# Nanobody design against a CHC2-type zinc finger protein

The target was a zinc finger CHC2-type domain-containing protein from a Gammaproteobacteria bacterium.

Target sequence: MSLAPIPQEFINELLARVDIVQLIDARVPLRKKGKNYIACCPFHAEKTPSFTVTPEKQFYYCFGCSVGGNALSFLMEYEKLSFVEAVYTSSATSKTSRI

Starting nanobody, numbered sequentially: QVQLVESGGGLVQPGRSLRLSCAASGYSLLNQSLAWYRQAPGKQRELVASIDVLDKTTYADSVKGRFTISRDNGKNTVYLQMNSLKPEDTAVYYCNVRTVDYWGQGTQVTVSS

The predicted pose of the binder on its target:
């Protein structure tokens, strides 16, 4: 199937409305720490939690391995999704507007 | 499809400046860890500059004070401002999205006296 380019404006709007905390927490259980959320990083082995999710700026960052990104990059790396698949998956979880 | 396209390379005299750009299409650079690498003929690829999601920058010692990495999220673009260029800076320069390990095709910078 042709993977026609997704308009940049659609990508921007999607990222603006996706809640990265909810999206990540469904896959990697997060613990609240102050204004942020933490876990052990799913992308490298560690015992001390250094994986941080920041709801105010909607990104994740690991202080242990310096990986970081937005909701789409998390899905691509964690679930081994293509960009198009990540867009579809994040669209399905971004809101409850199915009613 | 996702593409990273570098531009702004060329042939310049020592002491001059160039500004490299890396534009993404079909992908968002918002809140990404980004980097510029370079590779001279017969040498290993080396990190030149990086900017993380916290906007903390790092630079190779050989370029500190001369090069500046920046980004413009509105234009979905990362930049490398290269001042006081030296023949030793001659290389193909690549941009990289570190989180997902995406690479551009590279742009040639040649500094020749």

All structures and binding effects here were computed, not measured.

## 1. Gly26→Arg/Asn31→Gly

Per the model, Gly26→Arg/Asn31→Gly in the binder's CDR1 probably lowered affinity. Neither this candidate nor the start settled into a reliable pose, so contacts could not explain the difference.

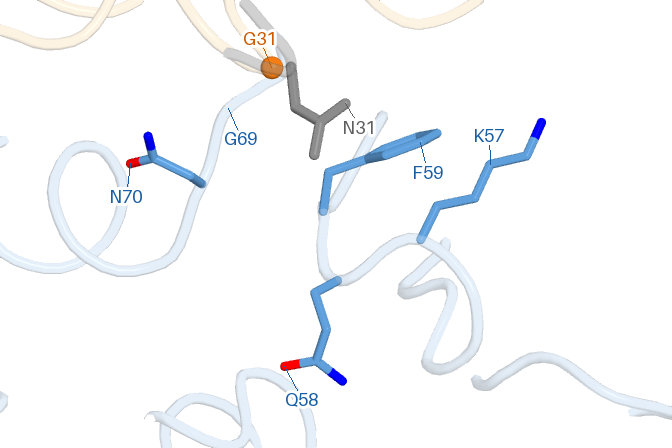
Asn31→Gly near target Lys57, Phe59 and Asn70, with the old side chain gray, the new one orange and target residues blue. Here and below, any dashes link polar atoms that lie close in one sampled model; the text follows the consensus of the predictions, so the two can differ.

## 2. Asn31→Gln/Thr99→Asn

The binding prediction for Asn31→Gln/Thr99→Asn, in CDR1 and CDR3, was a loss. Both positions stayed polar and the pose remained uncertain. The start was still the working design.

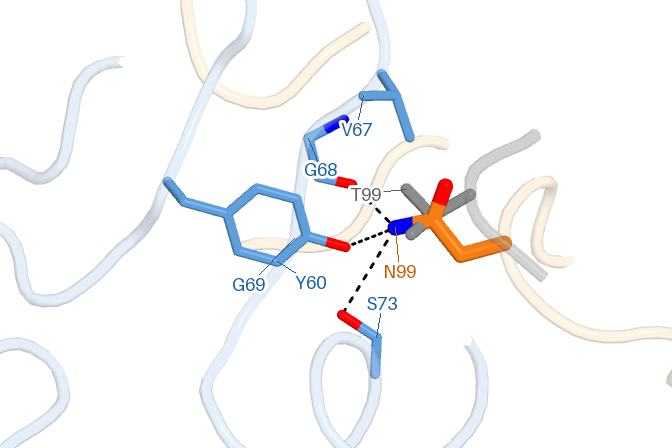
Thr99→Asn near target Val67, Gly68 and Ser73.

## 3. Gly26→Ala/Val53→Pro

Next came Gly26→Ala/Val53→Pro, which was predicted to help binding and became the working design. A defined pose emerged: Pro53 in CDR2 rested against target Phe59, Tyr61 and Gly68, while Ala26 grazed target Ile6, Gln8, Ile11 and Phe83. Both mutations restrict the backbone and may have steadied the loops, though neither was tested alone.

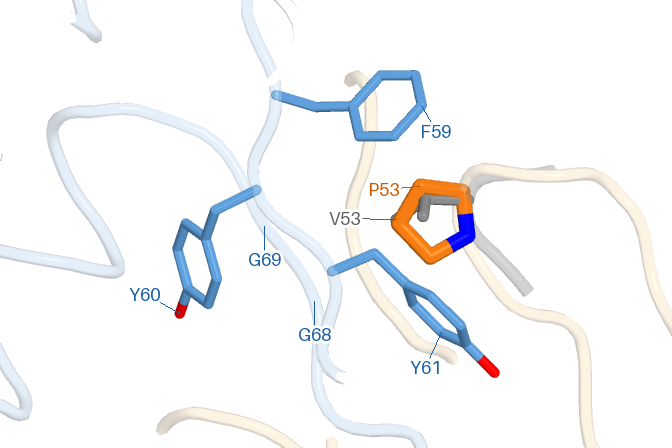
Val53→Pro near target Phe59, Tyr61 and Gly68.

## 4. Leu30→Glu/Pro53→Ala

Carrying Leu30→Glu/Pro53→Ala, the binder had a much weaker predicted interaction than the working design. The pose became unreliable, leaving no support for Leu30's backbone hydrogen bond to target Asn70 or the packing at position 53. The added charge, the missing proline ring or both could have been responsible.

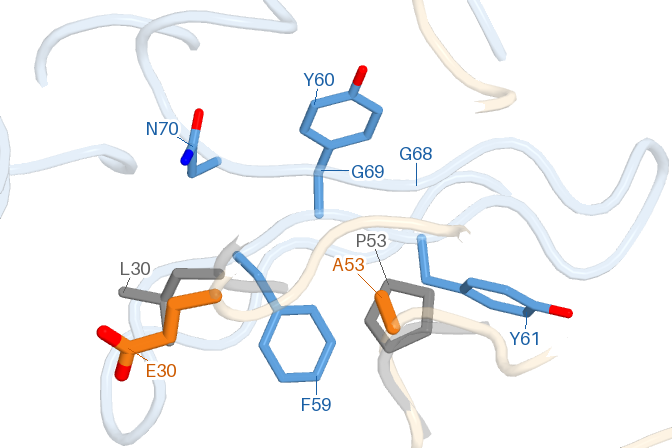
Leu30→Glu/Pro53→Ala near target Phe59, Tyr61 and Asn70.

## 5. Leu54→Tyr

According to the model, Leu54→Tyr in CDR2 probably boosted affinity, and it was kept. Both side chains lay against target Phe59, Tyr61 and Phe63. With the partners unchanged, the likely advantage was that a broad, flat ring suited this aromatic patch better than a branched aliphatic chain.

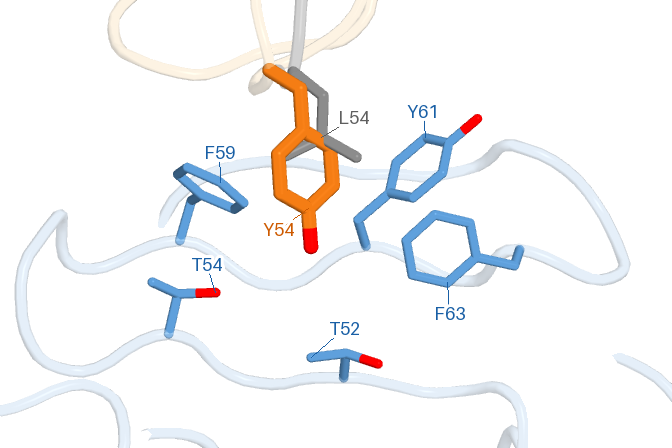
Leu54→Tyr near target Phe59, Tyr61 and Phe63.

## 6. Leu30→Val/Lys56→Arg

The computed binding call for Leu30→Val/Lys56→Arg was a gain, and both mutations were carried forward. Val30 preserved leucine's packing on target Leu15 and its backbone hydrogen bond to target Asn70. In CDR2, Arg56 brushed target Tyr61 and Phe63, whereas lysine had lacked a lasting contact. Binder Tyr102 stopped packing on target Met76. These small shifts did not clearly explain the gain.

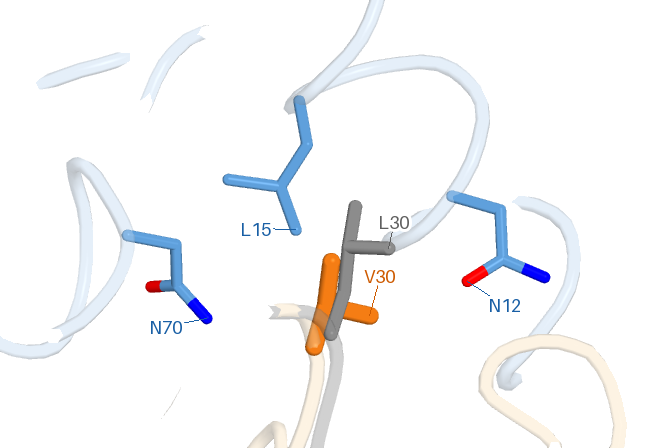
Leu30→Val near target Asn12, Leu15 and Asn70.

## 7. Val30→Ile/Thr99→Ala

Val30→Ile/Thr99→Ala followed and was predicted to hurt binding. Ile30 made the same contacts as valine, but Ala99 had no hydroxyl to continue threonine's hydrogen bond to the backbone of target Gly68. That loss may have contributed. New packing of binder Val2 on target Phe83 and binder Tyr102 on target Met76 did not rescue the candidate.

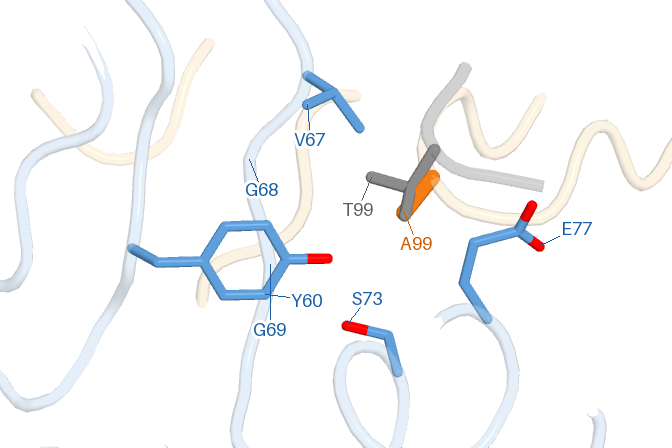
Thr99→Ala near target Val67, Gly68 and Ser73.

## 8. Asp52→Asn/Tyr54→Leu

With Asp52→Asn/Tyr54→Leu in CDR2, the modelled interaction was far weaker than the working design's. Asp52 had leaned on target Tyr61 and Tyr54 on the whole aromatic patch, but no dependable pose remained. Leu54 had been compatible with a pose earlier, which cast some suspicion on Asn52 or the combination.

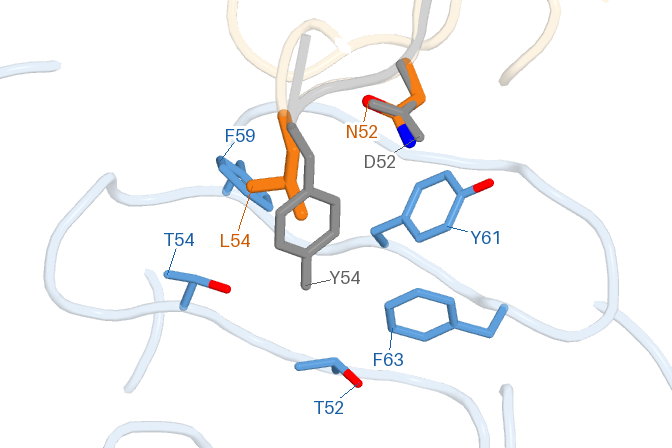
Asp52→Asn/Tyr54→Leu laid onto the earlier design's pose, near target Phe59, Tyr61 and Phe63.

## 9. Val100→Thr

Per the model, Val100→Thr in CDR3 probably raised affinity, and it joined the working design. Valine had packed on target Glu77, while threonine found no consistent partner. Binder Thr99 traded its hydrogen bond to target Gly68 for packing on target Val67. The contacts gave no clear reason, although a polar side chain may sit more comfortably near a carboxylate.

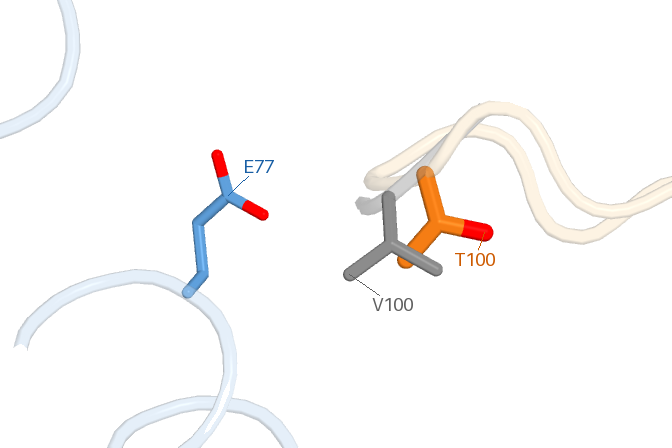
Val100→Thr near target Glu77.

## 10. Tyr27→Trp/Pro53→Ala

The binding prediction for Tyr27→Trp/Pro53→Ala was a large loss. In CDR1, Trp27 kept tyrosine's contact with target Met76 and also reached target Phe83. Ala53 still met target Phe59 and Tyr61 but lost Gly68. Binder Asp52 gained a hydrogen bond to target Tyr61, and binder Arg56 packed on target Phe63. As in candidate 4, removing proline was a plausible but unisolated cause.

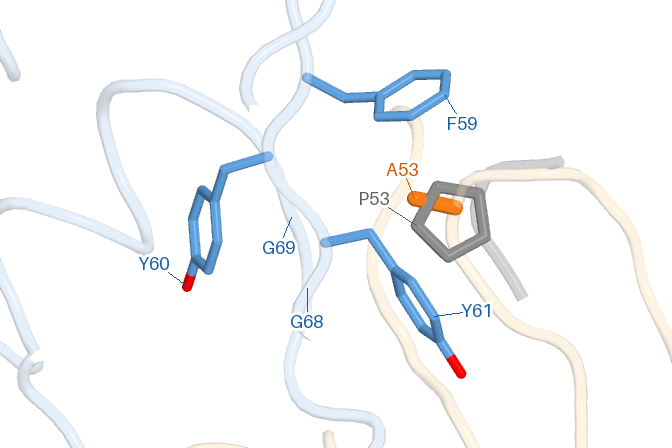
Pro53→Ala near target Phe59, Tyr61 and Gly68.

## 11. Ser28→Asp

Then came Ser28→Asp in CDR1, which was expected to hurt binding badly. Serine had hydrogen-bonded to target Asn70 through both backbone and side chain, and aspartate kept only the side-chain bond. Binder Asn76 also lost its bond to target Gln8, though binder Ser33 and Thr99 gained bonds to target Gly68. A carboxylate was probably a poor fit so near hydrophobic target Leu15 and Leu72.

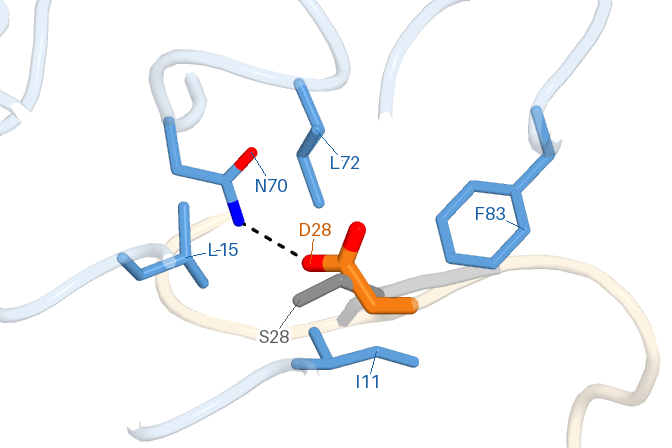
Ser28→Asp near target Leu15, Asn70 and Leu72.

## 12. Val30→Leu/Thr99→Ser

Carrying Val30→Leu/Thr99→Ser, the binder was predicted to hold the target more weakly than the working design. Position 30 kept its contacts with target Leu15 and Asn70. Ser99 still packed on target Val67 but, unlike threonine, missed Gly68. Together with candidates 6 and 7, this hinted that valine suited position 30 best, although it was never varied alone.

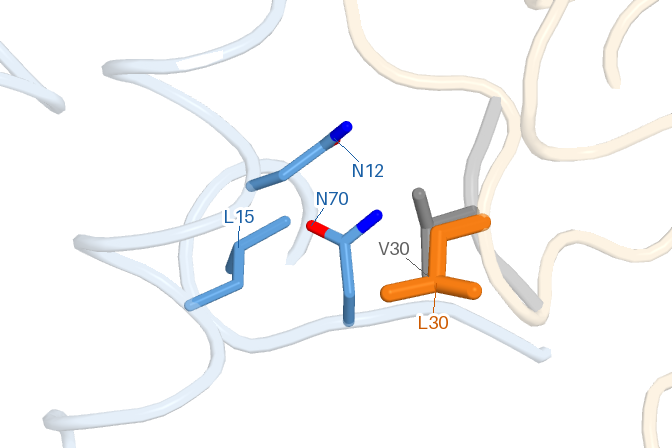
Val30→Leu near target Asn12, Leu15 and Asn70.

## 13. Asn31→Leu

In the model, Asn31→Leu probably reduced affinity. Both residues packed on target Phe59, but only asparagine hydrogen-bonded to the backbone of target Lys57. Leucine apparently gave up a polar contact without adding useful packing.

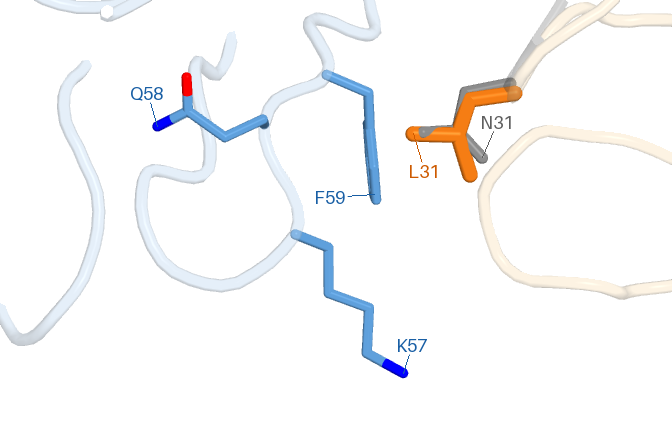
Asn31→Leu near target Lys57, Gln58 and Phe59.

## 14. Tyr102→Leu

The computed binding call for Tyr102→Leu in CDR3 was a loss. Tyrosine had lightly touched target Met76, while leucine held no contact. Binder Tyr27, Gln32 and Ser33 gained packing on target Phe83, Gly69 and Val67, respectively, but binder Gln32 lost its hydrogen bond to target Ser73. The cost may therefore have been partly indirect.

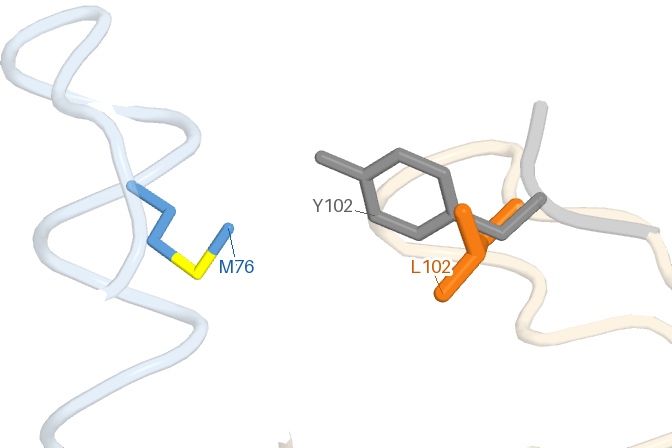
Tyr102→Leu near target Met76.

## 15. Tyr54→Ala/Arg56→Leu

Next was Tyr54→Ala/Arg56→Leu, which was predicted to hurt binding severely. Tyr54 had covered the aromatic patch, and Arg56 had by then formed a hydrogen bond to target Tyr61. Without them, the pose could not be trusted. Losing the ring was a likely contributor, given candidate 5.

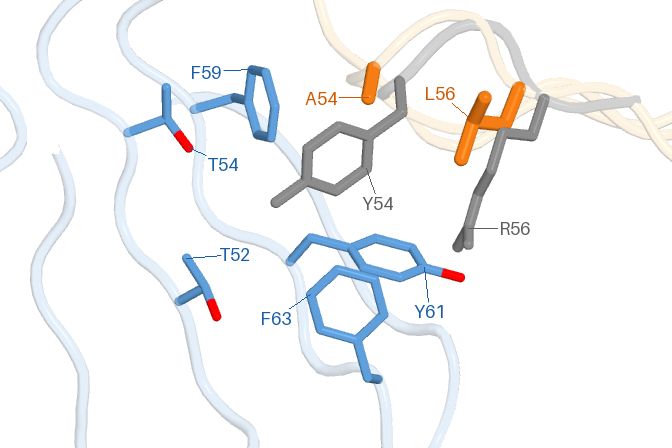
Tyr54→Ala/Arg56→Leu near target Phe59, Tyr61 and Phe63.

## 16. Thr99→Gly/Tyr102→Arg

With Thr99→Gly/Tyr102→Arg, the modelled interaction was stronger, and this candidate became the working design. Arg102 replaced a glancing contact with target Met76 by packing and a salt bridge with target Glu77. Gly99 only skimmed target Val67, where threonine had packed on it and Gly68.

Binder Tyr27 gained a hydrogen bond to target Glu77 and packing on target Ser73, and binder Ala26 settled onto target Phe83. Meanwhile, binder Asn31 let go of target Lys57 and Phe59, and binder Arg56 lost its bond to target Tyr61. Charge pairing offered a plausible explanation, but glycine may also have helped CDR3 adjust.

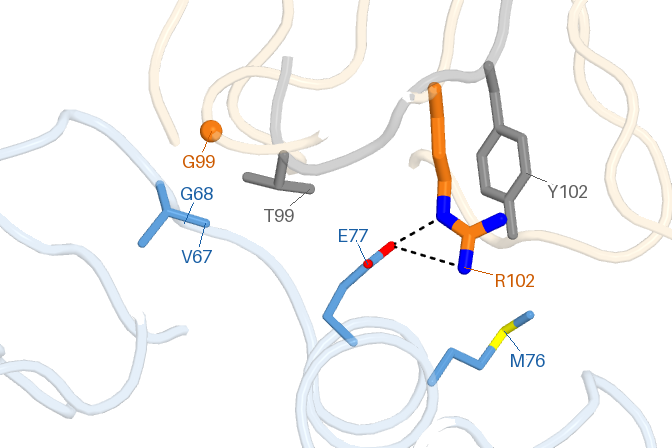
Thr99→Gly/Tyr102→Arg near target Val67, Gly68, Met76 and Glu77.

## 17. Arg56→Lys

Per the model, Arg56→Lys probably left affinity about the same, and the working design stood. Arginine had only grazed target Tyr61 and Phe63, so lysine's lack of a stable contact apparently cost little.

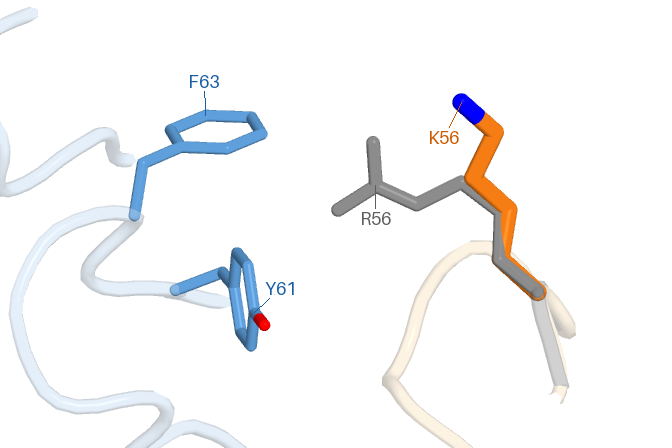
Arg56→Lys near target Tyr61 and Phe63.

## 18. Pro53→Met

The binding prediction for Pro53→Met was a large loss. Methionine reached the same target Phe59, Tyr61 and Gly68, and binder Asn31 regained target Phe59. However, binder Tyr27 lost its packing on target Ser73 and Glu77 and its hydrogen bond to the latter. Since the smaller alanine had also accompanied large losses, proline's compact, rigid ring probably helped seat the whole binder.

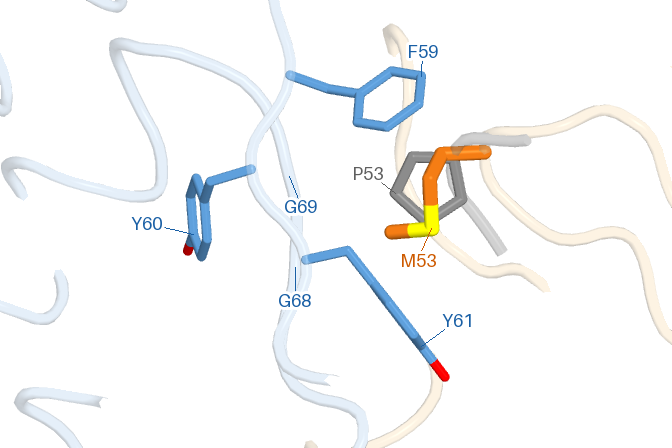
Pro53→Met near target Phe59, Tyr61 and Gly68.

## 19. Arg56→Met

Arg56→Met came next. It was predicted to make little difference to binding and was not kept. Methionine lost arginine's faint contacts with target Tyr61 and Phe63, suggesting that neither these nor the positive charge mattered much in this design.

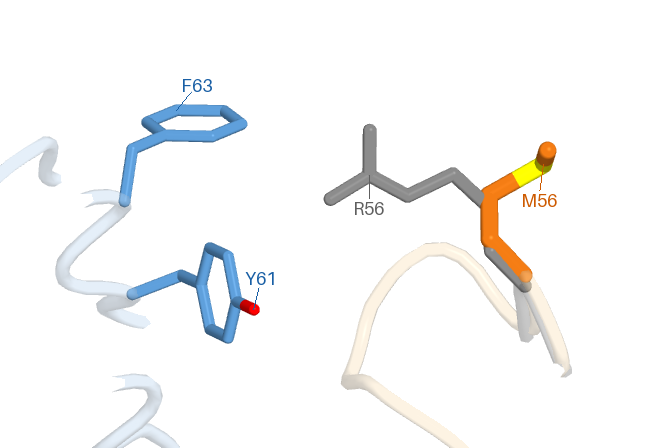
Arg56→Met near target Tyr61 and Phe63.

## Final design

The best design was candidate 16, carrying Gly26→Ala/Leu30→Val/Val53→Pro/Leu54→Tyr/Lys56→Arg/Thr99→Gly/Val100→Thr/Tyr102→Arg. It had a confidently modelled interface and was predicted to bind far better than the start.

Final sequence: QVQLVESGGGLVQPGRSLRLSCAASAYSLVNQSLAWYRQAPGKQRELVASIDPYDRTTYADSVKGRFTISRDNGKNTVYLQMNSLKPEDTAVYYCNVRGTDRWGQGTQVTVSS

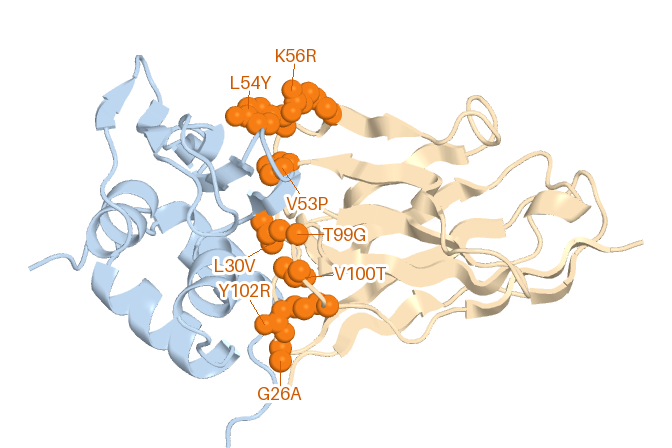
The final complex, with the target pale blue, the binder pale orange and side chains that differ from the start as orange spheres.

## What the predictions favored

At the target's aromatic patch of Phe59, Tyr61 and Phe63, the predictions favored a rigid proline at binder position 53 and an aromatic ring at 54, with Asp52 alongside. Position 56 tolerated arginine, lysine or methionine.

In CDR1, they favored small residues: Ala26 against target Phe83, a neutral Ser28 bonding to target Asn70, and a hydrophobic Val30 against target Leu15. Binder Gln32 and Ser33 added hydrogen bonds to the target backbone at Gly68 and Ser66. Target Glu77 was best met by polar or positive partners, namely binder Tyr27, Thr100 and Arg102, with glycine at 99.

The clearest things to avoid were aspartate at binder position 28, replacing Pro53, and leucine at 31 or 102. Stripping the ring from position 54 also fared poorly. Extra contacts alone were an unreliable guide, since several candidates gained them and still lost predicted affinity.